# Nanobody variants against an Alcaligenaceae endonuclease

The target is an endonuclease from Alcaligenaceae.

Target sequence: MTEATALTLVLPWPDMRLMPNRKNGRHWGGVQSAKEQARRDGRVVAAVELGRRRFIGGDRVPVKVTFMSPDRRGRDLDNLLACIKPQIDGIAKALGIDDRRFRPLVVDDGVDPAKRGYLKIEVGEL

Starting nanobody, numbered sequentially along the chain: QVQLVETGGGLVQPGGSLRLSCTASGFPFGYLRMNWVRQAPGKGLEWLSSINPLGDEKTYADSVKGRFTISRDNAKNTLYLQMNSLQPDDTAVYFCARGVLSESIRLFDYWGQGTQVTVSS

Predicted complex (target, then binder):
């Protein structure tokens, strides 16, 4: 009850303003605001799921990210992964650990049957 | 900021049914675990049910298993409790609450104002 070694988190689909594509006409305030919201989402979701427990991990904390796509369009997993760094930073802060401990990192995808899109992030054992 | 508003309470006869709603705002509702809790007159808080963000993992207290059904509509930011076969002991104020069940249900971090359910002839 006082400790957690693994968490399963559900987070919003990546904000398109965070995609590594400079042709999207990014606005300074828009991109920074999107990063702040993503970081906050990661922190809030991880903190609420952790509750009053302490997260316990070793030198290496496995992380699996599954991109549950809102549709069947093909997407570049590398670009999607690049968008979620703020959310990962927020999770690390909530757990009280350095995100450099997130190893190994496993990435997968699927299709969200509800067609909304979300991220499934499993932190810790498997 | 964070708001949880319960509705759907009322007076119902024994054996009757009622559906409670909880509308959420100010947080990413579809990504967080939600709960129903009640407080009968002169009694402590009783946890009733929890539902995970995707809605496919649901748990219930023994006192309500088989009679109550938790659900959520993430597109509408709304949590539901379908209550069937209501009895006088179900008379209480019903709250929705955000968080993971811990050693104390008073530790859910955000709560609604509650909605009164009264089961009486």
């Amino acid at each position: 009850m006082t400790e957690a070694t693994a968490l399963t988190l559900v987070l919003p689909w990546p904000d398109m303003r965070l995609m590594p594509n400079r042709k999207n006409g990014r606005h300074w305030g828009g991109v920074q605001s999107a990063k702040e919201q993503a970081r906050r989402d990661g922190r809030v979701v991880a903190a609420v799921e952790l509750g009053r427990r302490r997260f316990i991990g070793g030198d290496r904390v496995p992380v699996k990210v599954t991109f549950m796509s809102p549709d069947r369009r093909g997407r570049d997993l590398d670009n999607l992964l690049a968008c979620i760094k703020p959310q990962i930073d927020g999770i690390a802060k909530a757990l009280g650990i350095d995100d450099r401990r997130f190893r190994p990192l496993v990435v997968d995808d699927g299709v969200d049957p509800a067609k909304r899109g979300y991220l499934k992030i499993e932190v810790g054992e498997l | 900021q964070v708001q949880l508003v319960e509705t759907g309470g009322g007076l119902v006869q024994p054996g009757g049914s009622l559906r409670l709603s909880c509308t959420a705002s100010g947080f990413p509702f579809g990504y967080l675990r939600m709960n129903w809790v009640r407080q009968a007159p002169g009694k402590g808080l009783e946890w009733l049910s929890s539902i995970n963000p995707l809605g496919d993992e649901k748990t219930y207290a023994d006192s309500v298993k088989g009679r109550f059904t938790i659900s959520r509509d993430n597109a509408k930011n709304t949590l539901y409790l379908q209550m069937n076969s209501l009895q006088p002991d179900d008379t209480a104020v019903y709250f929705c609450a955000r968080g993971v069940l811990s050693e104390s249900i008073r530790l859910f971090d955000y709560w609604g104002q509650g909605t009164q359910v009264t089961v009486s002839s």

All structures and effects on binding are computed, and none has been tested experimentally.

## 1. P53L

The predicted affinity of the P53L design comes out far behind that of its parent, the starting nanobody. In the binder's CDR2, Pro53 rests against Val10 on a target strand. Leucine yields no reliable model of the complex, perhaps because the site needs proline's compact, rigid ring.

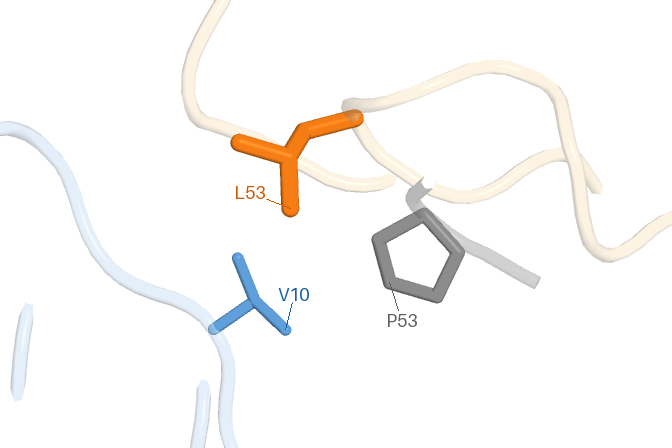
P53L beside target Val10, with the old side chain gray, the new one orange and target residues blue. Dashes in these pictures mark polar contacts in a single prediction; only those that persist from model to model count as bonds in the text.

## 2. L32I+G99R

If L32I+G99R is introduced, binding is predicted to weaken sharply. Leu32 in CDR1 lies against Val45 and Val48 of a target helix, while Gly99 in CDR3 grazes Val48. The design cannot be placed confidently, and either change could be responsible.

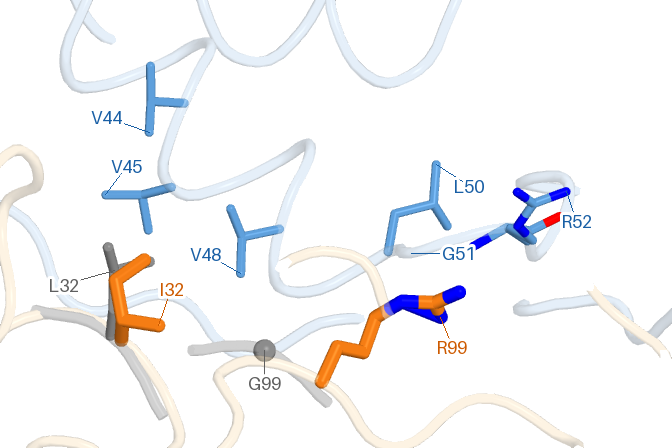
L32I+G99R near target Val44, Val45, Val48 and Arg52.

## 3. L107N

With L107N, the binder is expected to bind more tightly, and this design becomes the parent. Both side chains at this CDR3 position contact Arg52 in a target loop, so the contacts do not explain the gain. A polar amide may simply suit a charged neighbor better.

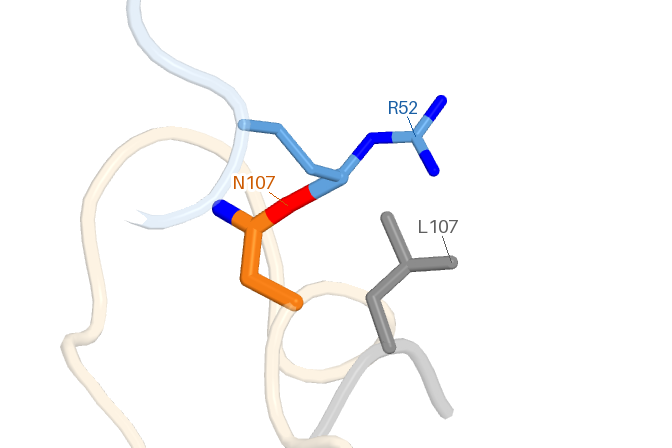
L107N beside target Arg52.

## 4. L32D

L32D brings a large predicted loss of affinity. The parent's Leu32 meets target Val45 and Val48, whereas aspartate gives no dependable binding mode. A carboxylate would probably shed water against these valines without finding a polar partner in return.

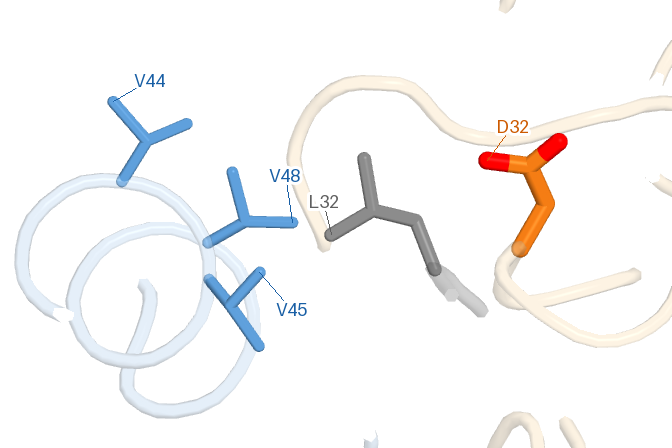
L32D facing target Val44, Val45 and Val48.

## 5. E103D+N107L

Under E103D+N107L, modeled binding deteriorates relative to the parent. Glu103 in CDR3 leans on target Thr2, while the shorter aspartate only brushes Met1 and Thr2. Binder position 107 still meets target Arg52, but returns to the less favored leucine, which may account for some of the loss.

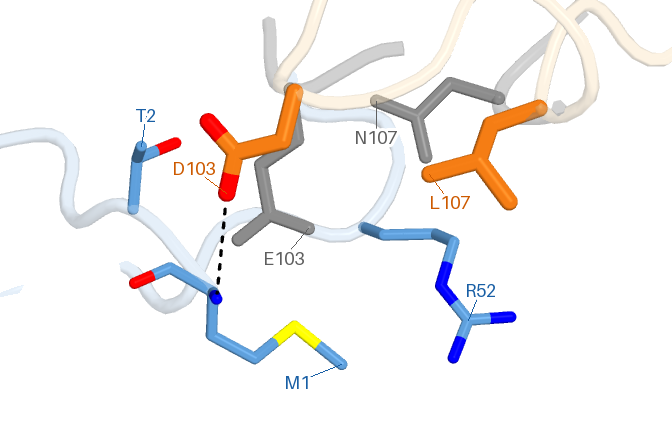
E103D+N107L with target Met1, Thr2 and Arg52.

## 6. S102D+N107L

Given S102D+N107L, the design is expected to fall short of the parent. In CDR3, Ser102 skims target Arg53, whereas Asp102 forms a salt bridge with target Arg52. Binder Ile105 also reaches Arg52, but Leu107 has no lasting contact. The added charge pair is not enough to make this combination favorable.

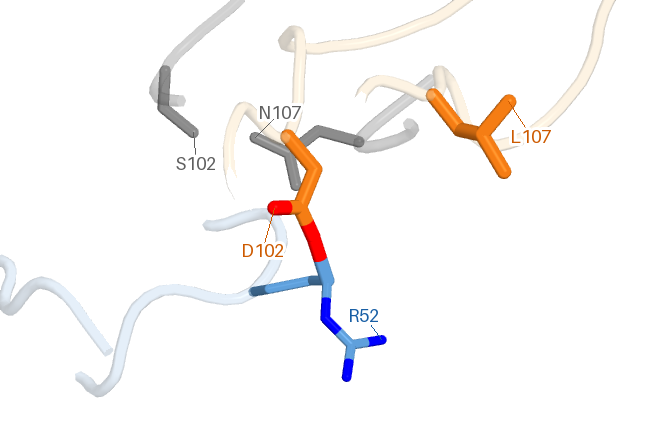
S102D+N107L at target Arg52, with the old binder superimposed on the new pose.

## 7. P53Y

In computed affinity, P53Y trails the parent by a wide margin. Tyrosine keeps the contact with target Val10 and adds packing and a hydrogen bond to target Tyr118. However, binder Leu54 loses both those residues and Asn107 leaves target Arg52, suggesting that the large ring displaces other parts of the interface.

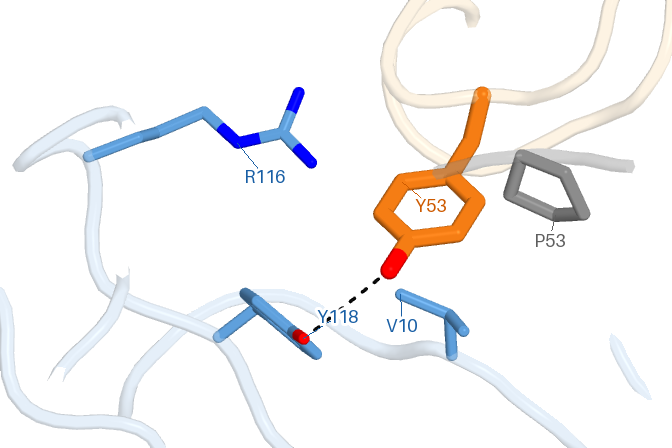
P53Y among target Val10, Arg116 and Tyr118.

## 8. R33D+L54G

If the binder carries R33D+L54G, binding is predicted to weaken greatly, and no credible complex emerges. Aspartate reverses the charge of CDR1 Arg33, which forms a salt bridge with target Glu49. Glycine removes the CDR2 side chain that covers target Val10 and Tyr118. Either loss could be decisive.

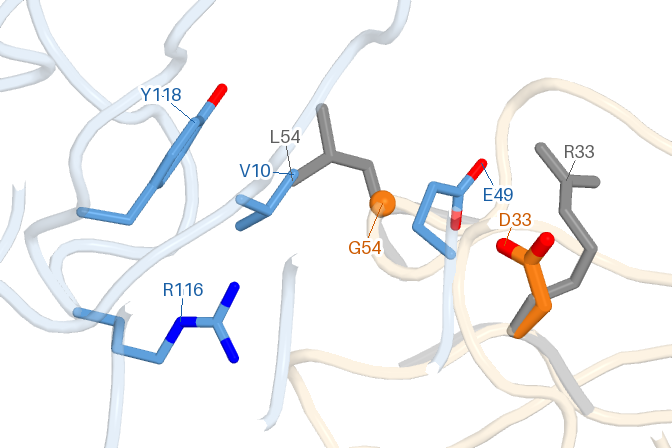
R33D+L54G superimposed on the earlier pose, near target Val10, Glu49 and Tyr118.

## 9. V100P

With V100P, tighter binding is expected, and the change is carried forward. Like valine, this CDR3 proline sits against target Glu49. Binder Asn107 trades its packing against target Arg52 for a hydrogen bond to that residue's backbone, while Leu54 loses target Val10. Proline may hold the loop in a favorable shape.

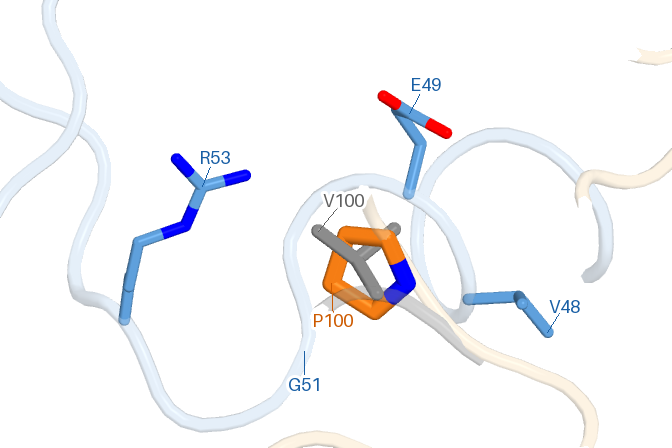
V100P near target Val48, Glu49, Gly51 and Arg53.

## 10. Y31L+P53L

Y31L+P53L leads to a steep predicted drop in affinity. Tyr31 in CDR1 spans target Val10, Leu11, Pro12 and Arg116, and binder Pro53 shares Val10. The paired leucines give no trustworthy pose. Since P53L is already damaging alone, this says little about position 31.

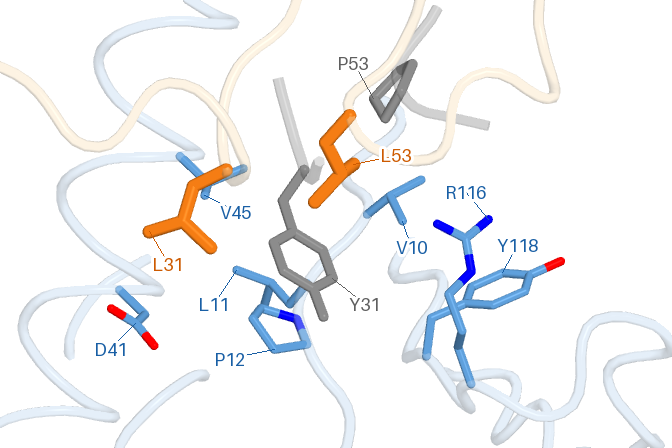
Y31L+P53L around target Val10, Leu11, Pro12 and Arg116.

## 11. P100H

With P100H, computed binding declines from that of the parent. Histidine retains the contact with target Glu49, and binder Asn107 regains its packing against target Arg52. The contacts thus offer no clear cause, although the result fits a role for proline in restraining the backbone.

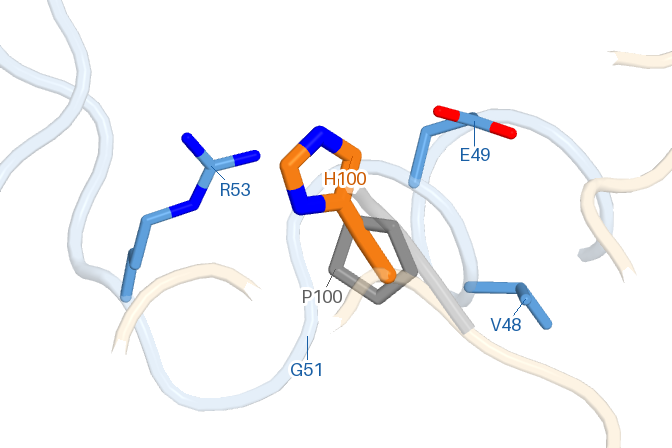
P100H near target Val48, Glu49, Gly51 and Arg53.

## 12. G99E

Given G99E, the design is expected to fall far short of the parent. Binder Gly99 only lightly touches target Val48, yet glutamate leaves the pose uncertain. Added bulk, a charge beside the valine or lost backbone freedom could each be the cause.

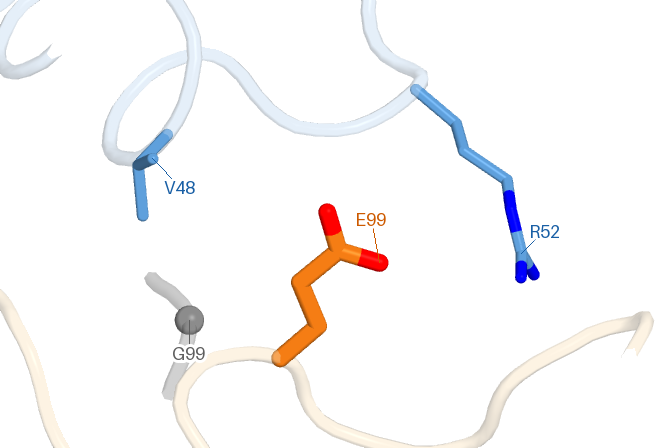
G99E beside target Val48 and Arg52.

## 13. G99F

The predicted affinity of G99F lies far below the parent's. Phenylalanine makes only glancing contact with target Val48, and the binder shifts. Its Arg33 gains a salt bridge to target Glu49, but Arg98, Pro100 and Asn107 lose their interactions with target Val48, Glu49 and Arg52, respectively. Charge alone therefore seems unlikely to explain this position's sensitivity.

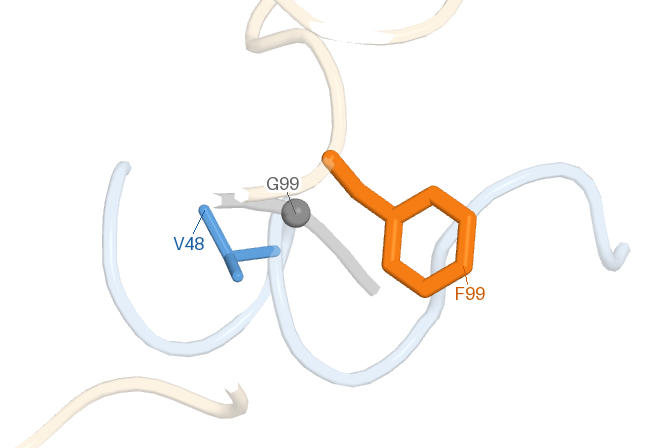
G99F at target Val48, with the old binder superimposed on the new pose.

## 14. G99I

If G99I is introduced, modeled binding becomes much weaker. Isoleucine finds no stable contact, and the binder again moves. Its Arg33 and Leu54 engage target Glu49 and Val10, but Pro100 leaves Glu49 and the Asn107 hydrogen bond breaks. CDR3 probably needs glycine's small size or flexibility to seat itself.

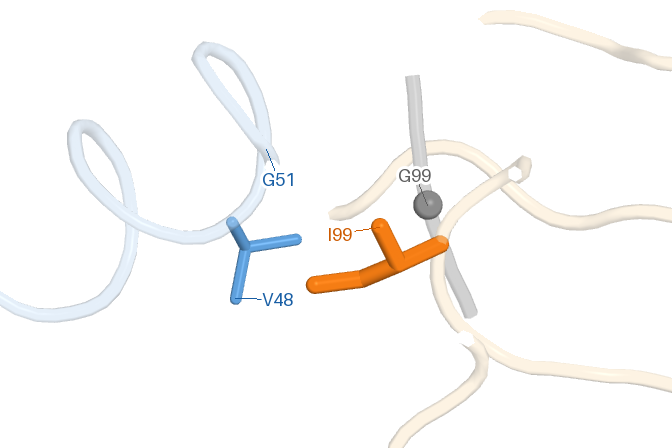
G99I near target Val48 and Gly51.

## 15. Y31L

With Y31L alone, the binder is expected to bind much less tightly. Leucine keeps target Val10, Leu11 and Pro12 and adds Val45, but no longer reaches Arg116, which also loses its hydrogen bond to the backbone of binder Gly30. A broad aromatic ring may cover this surface better than a branched side chain.

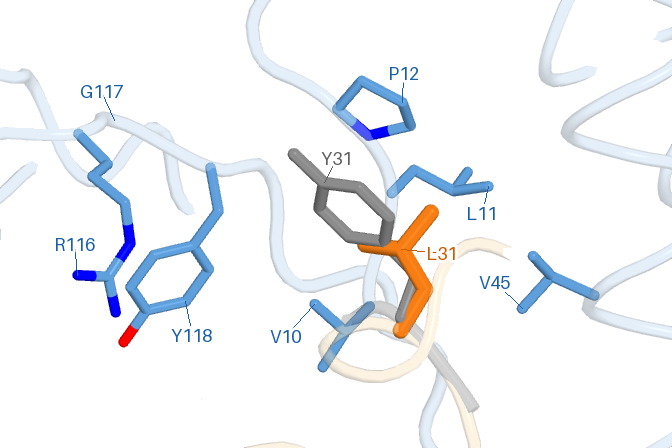
Y31L among target Val10, Leu11, Pro12, Val45 and Arg116.

## 16. P53I+R106I

P53I+R106I produces a large predicted loss of affinity, with no well-defined complex. Binder Pro53 adjoins target Val10, and CDR3 Arg106 makes a backbone hydrogen bond with target Arg52 despite their like charges. Any relief of that repulsion is insufficient. Earlier designs cast suspicion on replacing the proline, but R106I is not tested alone.

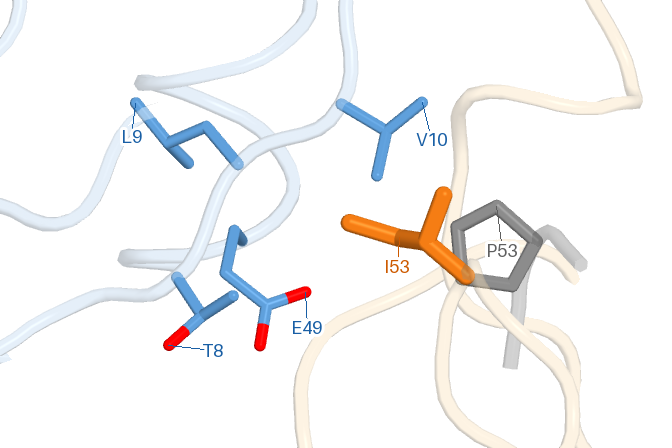
P53I near target Thr8, Leu9, Val10 and Glu49.

## 17. L32F+S104D

Under L32F+S104D, predicted binding improves, and the design becomes the parent. Phe32 extends leucine's coverage of target Val45 and Val48 to Val44, while CDR3 position 104 makes no persistent contact before or after. Binder Arg33 gains the salt bridge to target Glu49, Leu54 regains Val10 and Pro100 reaches Gly51, although binder Gly30 and Tyr31 release target Arg116. Fuller hydrophobic packing is a plausible cause, but neither change is isolated.

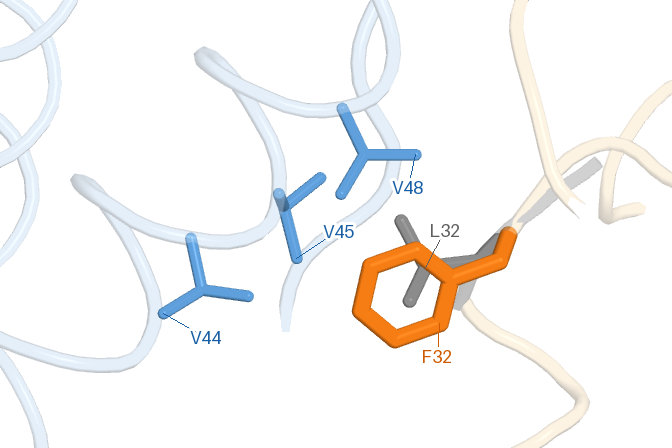
L32F facing target Val44, Val45 and Val48.

## 18. L54W

Given L54W, the design is expected to bind far more weakly than the parent. Tryptophan contacts target Val10 and Tyr118 just as leucine does, while binder Pro100 loses target Gly51. This hardly explains so large a drop, though the bulky indole may disturb the overall fit.

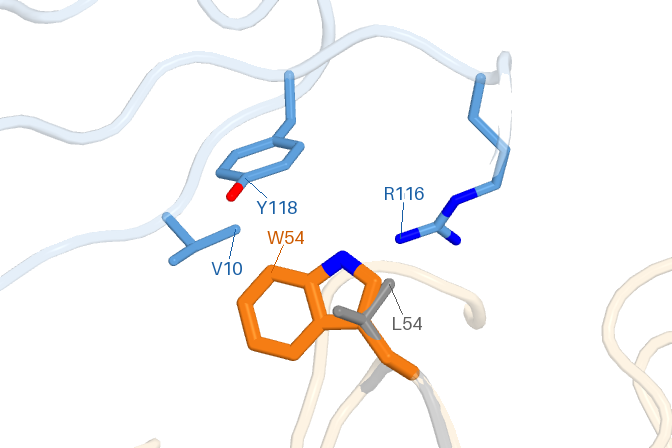
L54W near target Val10, Arg116 and Tyr118, with the old binder superimposed on the new pose.

## What the predictions favor

The best design overall is design 17, which carries L32F+V100P+S104D+L107N. Its interface is modeled with confidence, and its predicted binding is far stronger than that of the starting nanobody.

Final sequence: QVQLVETGGGLVQPGGSLRLSCTASGFPFGYFRMNWVRQAPGKGLEWLSSINPLGDEKTYADSVKGRFTISRDNAKNTLYLQMNSLQPDDTAVYFCARGPLSEDIRNFDYWGQGTQVTVSS

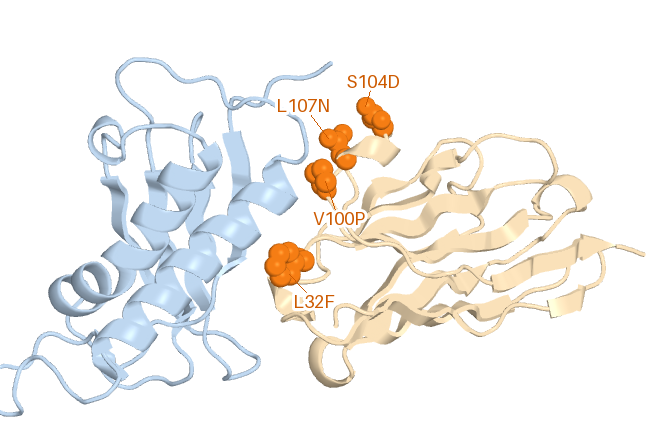
The final complex, with the target pale blue, the binder pale orange and side chains that differ from the start as orange spheres.

The predictions favor hydrophobic coverage of two target patches. Around target Val10, Leu11, Pro12 and Tyr118, the binder does best with aromatic Tyr31, compact Pro53 and medium-sized Leu54. Against the helical Val44, Val45 and Val48, it needs a nonpolar residue at position 32, with phenylalanine favored at least alongside Asp104. Binder Arg98 also contacts Val48, and Arg33 supplies a positive partner for target Glu49.

In CDR3, the models prefer glycine at 99, proline at 100 against target Glu49 and Gly51, and asparagine at 107 for a hydrogen bond to the backbone of target Arg52. They disfavor leucine at binder positions 31 and 107, a negative charge at 32, larger residues at 53 or 99, and tryptophan at 54. An added hydrogen bond or salt bridge does not ensure better predicted binding when other contacts are lost.